Biochemist: What are we starting from?

Structural biologist: A 91-residue minibinder against a CHAD domain-containing protein from Azospirillum. Every structure and outcome we discuss is a model's prediction, plausible but untested by experiment.

Biochemist: The target sequence is: MTPNLSRRIAELELDAAVLRHRFLHIPLAMQEDCGLWKSHKAIGREALSLFRAVRQETGADGECDAAECDWALGRIEAAYQLVHEAIHSLSALTLADPPTRH

The starting binder is: MPTNYELFLEVEEAAEKKAGKKLSPPRQRDIFMIFVLLDNLGPQAKMNRPATPATEAKFRRLAEILKSGEITQEDVTEIFDLLDELFDDLD

Here is the predicted structure of the unmutated complex.
């Protein structure tokens, strides 16, 4: 796997962790105004781009072994899923409480 | 005219059924990524709008591919291209 892809995966992991922290610690009423959903979508696009790039390196080109590429794909998935799970937890709490937004 | 949300639900159901079948390891990883991306296409306000014909066609094509038999690497490439376009449509 190229050093550039390895760096981008590490950056995705950091960005996802930071965004997850912000989702968990910024009040729900402020999350739309703070652009958190726009940031989430940007992380999703980068995750897709990296996923496709690592899959291409796993192919017939043989630039990284199957285990290394599988590990990299797992890192990408885990990073994005952490943000997804934080959002789902907030949505579940919102559904359990009466709507307060007008 | 169907809303984007109604069309999304059809795609998500097709993906769920596909995930319940025996898939090769690379396809299992692909279907998981598809699920996560589907859940993040756009804000609810845009999902609740009636779909444009172009957007409807993309959702319909996604569902068609996911309902087919064996998903090839070429099919996966098309799915990811369609998801990328839907990100733009619902931005």

How does it sit?

Structural biologist: Its second and fourth helices lie against the target's helices. Binder M33, L37 and F80 cover a hydrophobic patch formed by target L48 and F51. Around it, binder D30, D81, D84 and D88 form salt bridges with target R55, R52 and R45. Each mutant is compared with the parent, meaning the best design so far.

Biochemist: Take D91E. The binder's C-terminal aspartate only grazes target K41.

Structural biologist: The modelled interface is essentially unchanged, and the parent stays. Glutamate also just brushes K41, so its extra reach seems to add nothing.

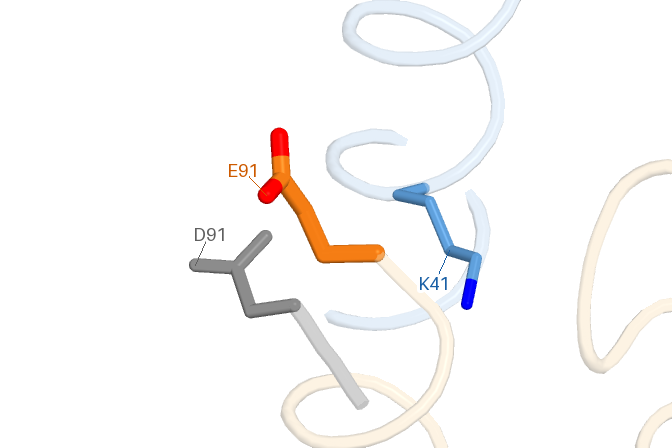
D91E beside target K41, with the old side chain gray, the new one orange and target residues blue. These views use one predicted model apiece and draw its polar contacts as dashes; the discussion ignores those that don't recur across predictions.

Biochemist: What about F80E? That phenylalanine in helix 4 rests on target L48, F51 and R52.

Structural biologist: It is predicted to impair binding severely, and the model finds no reliable placement for the binder. Although an arginine is nearby, putting a charge against leucine and phenylalanine probably costs too much, because it must shed its water.

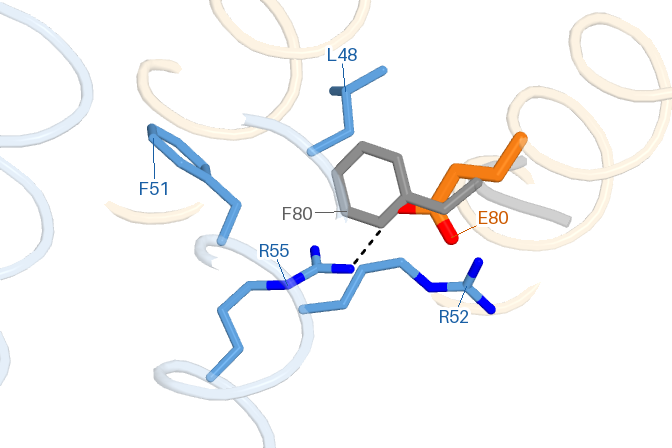
F80E with target L48, F51, R52 and R55.

Biochemist: And F80V, at the same position?

Structural biologist: Predicted binding is about level, so the parent keeps phenylalanine. Valine touches the same residues and adds a backbone hydrogen bond with target R52. The pose shifts, with binder L37 gaining contact with target A47 and binder R29 losing some packing. Taken with glutamate, this suggests the position needs hydrophobicity more than a ring.

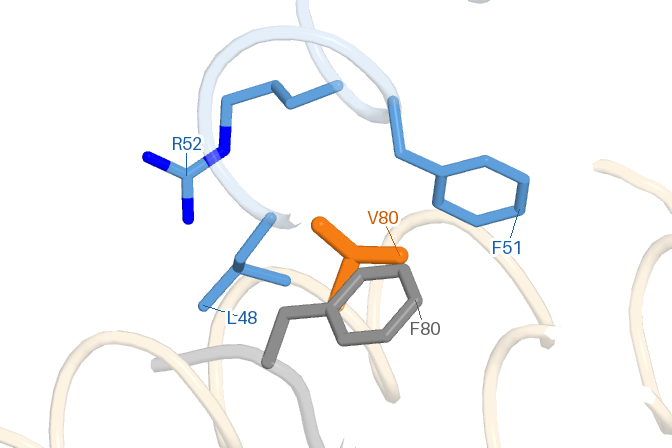
F80V with target L48, F51 and R52.

Biochemist: How does M33L fare? The methionine, in helix 2, lies against target F51.

Structural biologist: The modelled interface deteriorates, and no convincing pose emerges. Leucine is also hydrophobic, but shorter and branched, so the site may depend on methionine's reach and flexibility.

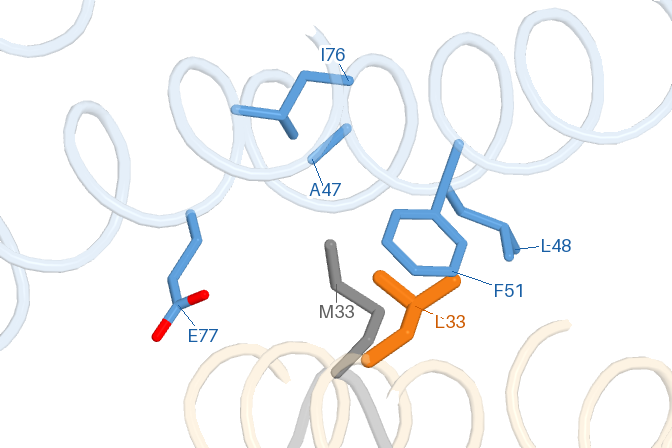
M33L with target A47, L48, F51, I76 and E77.

Biochemist: One turn along is L37R, where the leucine contacts target L48.

Structural biologist: That is predicted to impair binding greatly, leaving the binder's position uncertain. Arginine would bring a bulky positive group to a hydrophobic contact flanked by the target's own arginines, which is the likely problem.

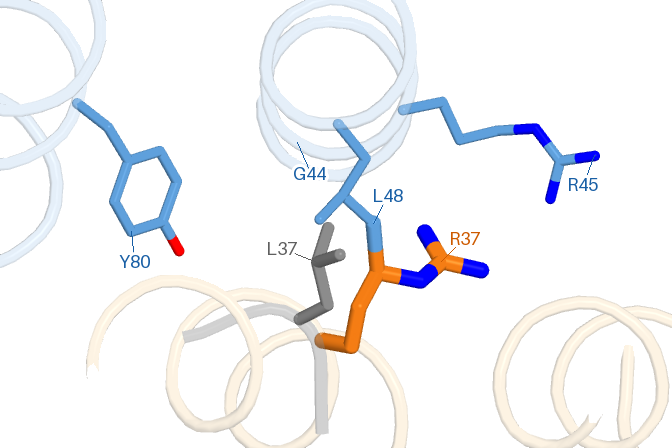
L37R with target G44, R45, L48 and Y80.

Biochemist: What does D39N do? This helix 2 aspartate leans on target H84.

Structural biologist: The modelled interface improves, and this mutant becomes the parent. Asparagine still leans on H84, but the pose moves. Binder N40 now hydrogen-bonds to the backbone of target H40, and binder L41 and L90 lose their backbone bonds to target K41. Removing a charge that had no salt bridge may help, though the contacts offer no clear explanation.

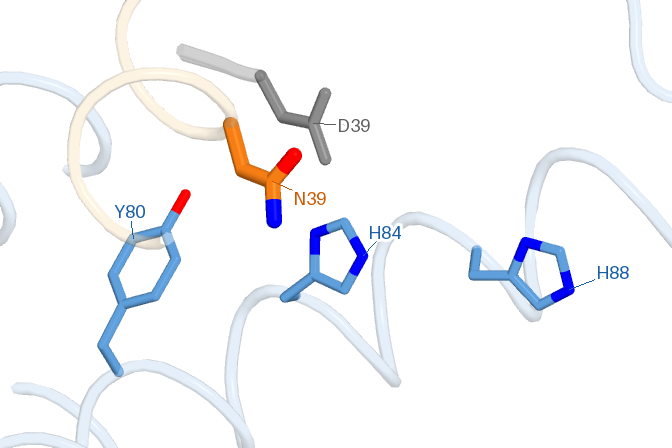
D39N with target Y80, H84 and H88.

Biochemist: Consider Q44H, further along helix 2. The glutamine has no lasting contact with the target.

Structural biologist: Here the modelled interface deteriorates, so glutamine stays. Histidine does hydrogen-bond to target K41, and in the shifted pose binder N40 regains its earlier bond to target H40. Those gains don't account for the result; added hydrogen bonds need not make a better design.

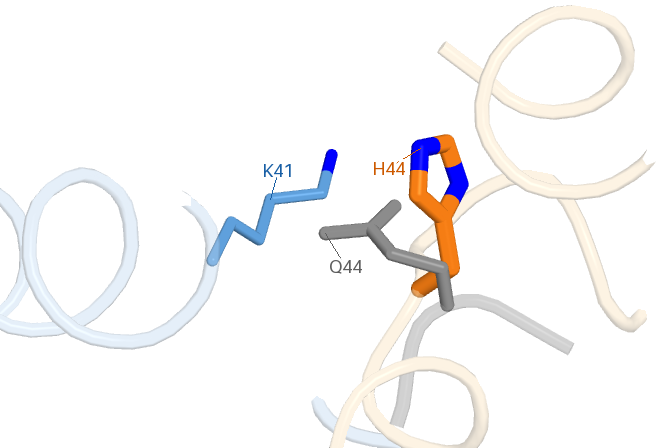
Q44H with target K41.

Biochemist: And R29L? That helix 2 arginine lies across target F51 and L73 and forms a salt bridge with target D70.

Structural biologist: The replacement is predicted to impair binding. Leucine keeps the packing on F51 and L73, but the salt bridge goes and the pose shifts. Arginine apparently does two jobs, packing with its stem and pairing with its charged tip.

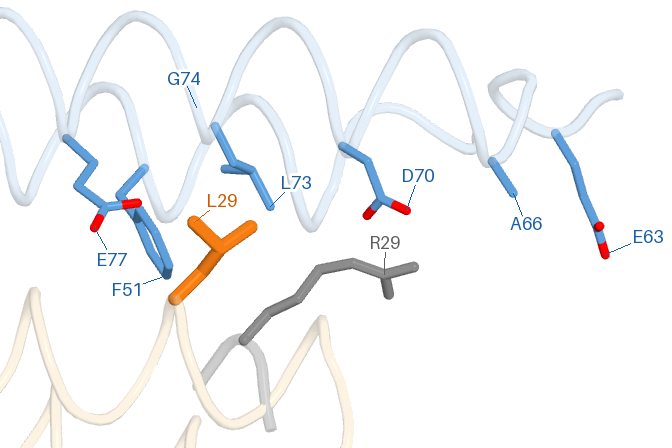
R29L with target F51, E63, A66, D70, L73, G74 and E77.

Biochemist: What about M33K together with L37M? In this parent, binder M33 touches target A47, L48 and F51, and binder L37 touches target L48.

Structural biologist: The modelled interface deteriorates sharply, with no dependable pose. I suspect the lysine's charge on the hydrophobic patch, but neither replacement appears alone, so we can't assign the blame.

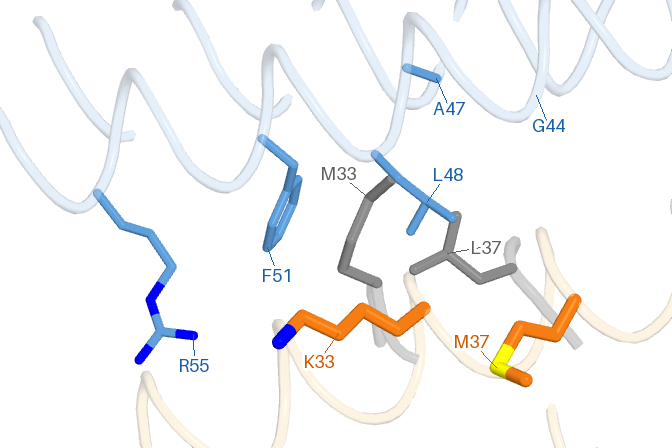
M33K and L37M with target G44, A47, L48, F51 and R55.

Biochemist: On helix 4 there is T77Q with D81Y. The threonine skims target R52, and the aspartate makes a salt bridge to it.

Structural biologist: Together they are predicted to impair binding heavily, and the model cannot settle the binder in place. Tyrosine removes R52's acidic partner and adds bulk, a plausible cause, though glutamine could contribute too.

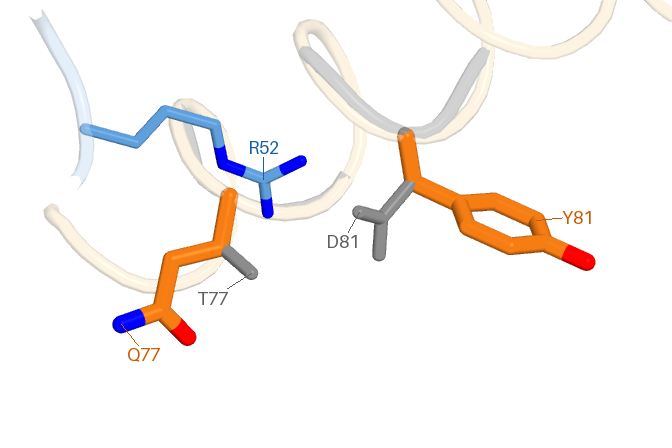
T77Q and D81Y with target R52, the mutant laid onto the parent's pose.

Biochemist: Then N40T with T77D? Binder N40, in helix 2, packs and hydrogen-bonds with target H40 and Y80, while binder T77 still only skims target R52.

Structural biologist: This pair is predicted to improve binding, and both are carried forward. In a shifted pose, binder T40 packs against target H40 and K41 and hydrogen-bonds to target Y80. Binder D77 forms a salt bridge with target R52. Another acid suits that basic surface, but either replacement could be responsible.

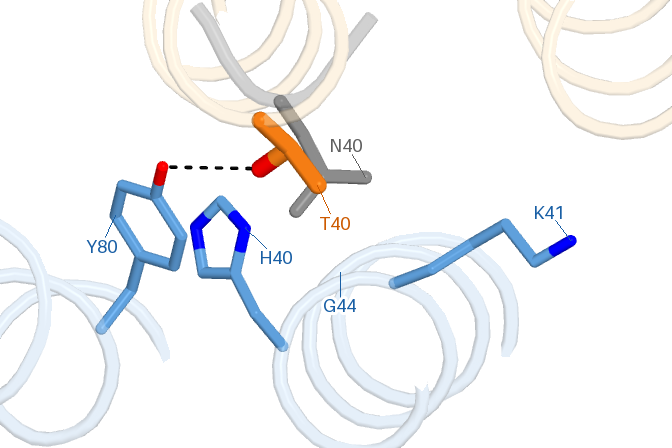
N40T with target H40, K41, G44 and Y80.

Biochemist: What happens with D77A and D88A? These helix 4 aspartates pair with target R52 and R45, respectively.

Structural biologist: The modelled interface deteriorates badly, so both aspartates stay. Binder A77 hardly reaches R52, and binder A88 makes no persistent contact. As the pose moves, hydrogen bonds from binder Q73 to target R55 and from binder D84 to target R45 also disappear. The acids seem to hold this helix against the arginines, though their individual shares are unknown.

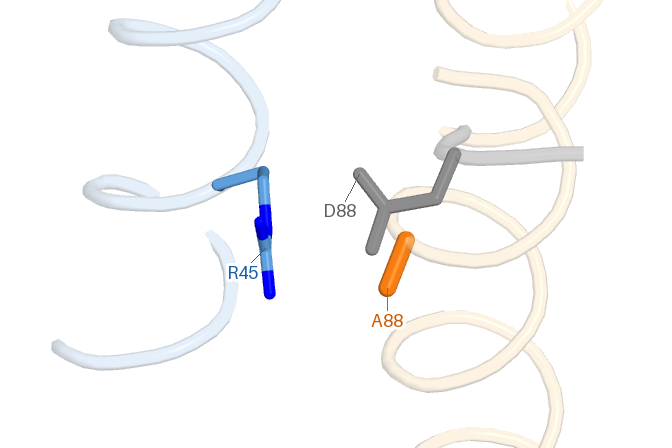
D88A with target R45.

Biochemist: How about L37R combined with K46R? Binder L37 sits on target L48, while binder K46, in helix 2, has no stable target contact.

Structural biologist: The combination is predicted to impair binding drastically, and no trustworthy pose results. L37R did that alone in an earlier parent, so it is probably sufficient here. We learn little about K46R.

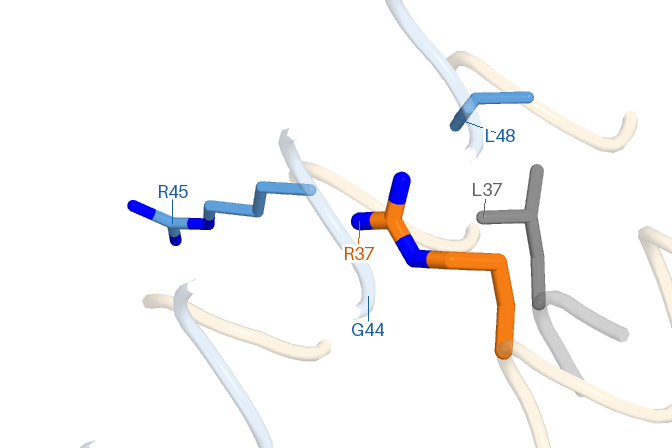
L37R with target G44, R45 and L48.

Biochemist: What about G20K? That glycine in helix 1 makes no regular contact with the target.

Structural biologist: The modelled interface improves, and the lysine joins the parent. It makes no regular contact either, so contacts can't explain the gain. Lysine favors helices more than glycine does and might steady the binder's fold, but that is conjecture.

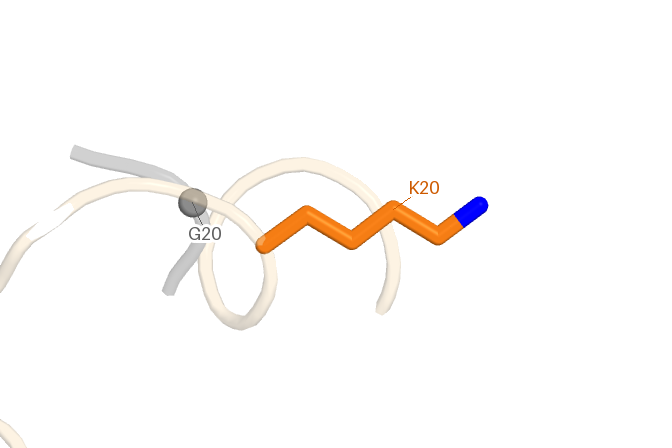
G20K, with no target residue near enough to draw.

Biochemist: And F35R? This helix 2 phenylalanine lightly touches A96 and D97 in a target loop.

Structural biologist: It is predicted to improve binding greatly, giving a new parent. The arginine itself has no sustained target contact, but the binder resettles. Binder F32 and M33 gain packing on target L73, and M33 also meets target R55 while leaving target L48. Binder R29 loses target F51, and binder V36 loses a backbone bond to target Y80. The benefit seems indirect, perhaps because a polar side chain here permits a better fit elsewhere.

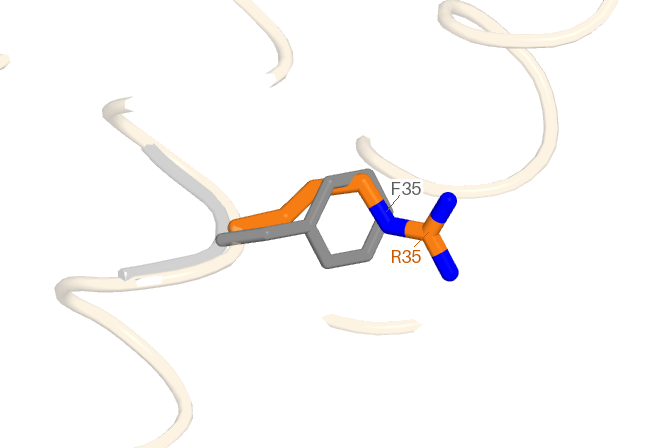
F35R, with the old binder laid onto the new pose and no target residue near enough to draw.

Biochemist: Does L83I change anything? The leucine, in helix 4, just brushes target L48.

Structural biologist: The modelled interface holds roughly steady, and the parent keeps leucine. Isoleucine packs more fully on L48. Binder D84 gains a backbone hydrogen bond with target R45 while binder F87 loses one with target K41, so the changes may cancel.

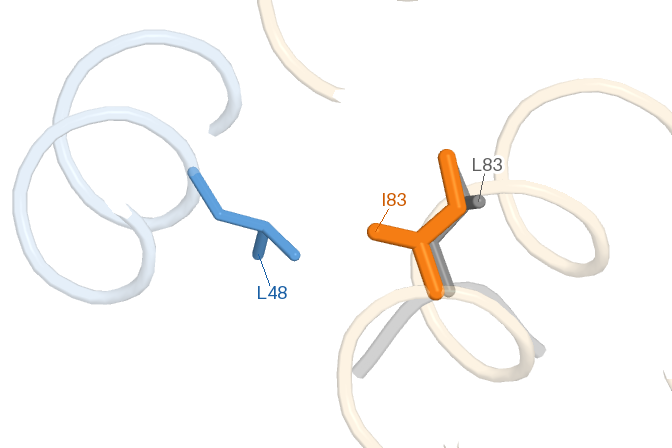
L83I with target L48.

Biochemist: Which design comes out best overall?

Structural biologist: The one carrying G20K, F35R, D39N, N40T and T77D. Its modelled interface is confidently placed and greatly improved over the start. Its sequence is: MPTNYELFLEVEEAAEKKAKKKLSPPRQRDIFMIRVLLNTLGPQAKMNRPATPATEAKFRRLAEILKSGEITQEDVDEIFDLLDELFDDLD

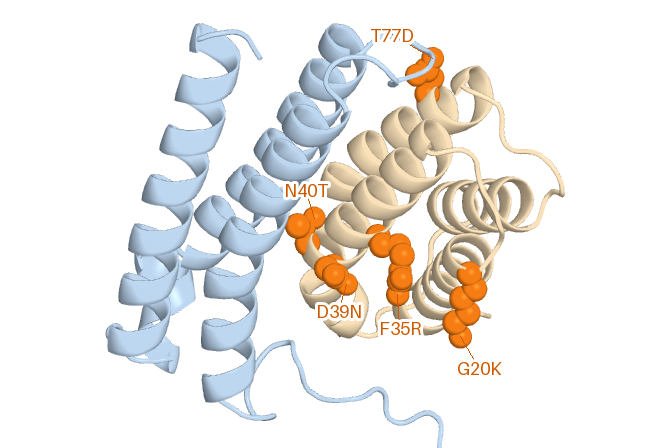
The whole final complex, with the target pale blue, the binder pale orange and side chains that differ from the start as orange spheres.

Biochemist: So what does this target want from a binder?

Structural biologist: The predictions favor a hydrophobic center over target L48, F51 and L73, supplied by binder F32, M33, V36, L37, F80 and F87. On the binder, methionine is preferred to leucine at 33, leucine suits 37, and 80 accepts phenylalanine or valine.

Around that center they favor complementary charges. In the final pose, binder D30 and D77 pair with target R55, binder D81 with target R52, binder D84 and D88 with target R45, and binder D91 with target K41. Binder R29 answers the target's acidic D70. Neutral polar residues at binder 39 and 40 fit beside target Y80, while lysine at binder 20 and arginine at binder 35 appear to help indirectly.

The predictions disfavor charges at binder 33, 37 or 80, stripping acids from helix 4, and giving up binder R29's salt bridge for packing alone.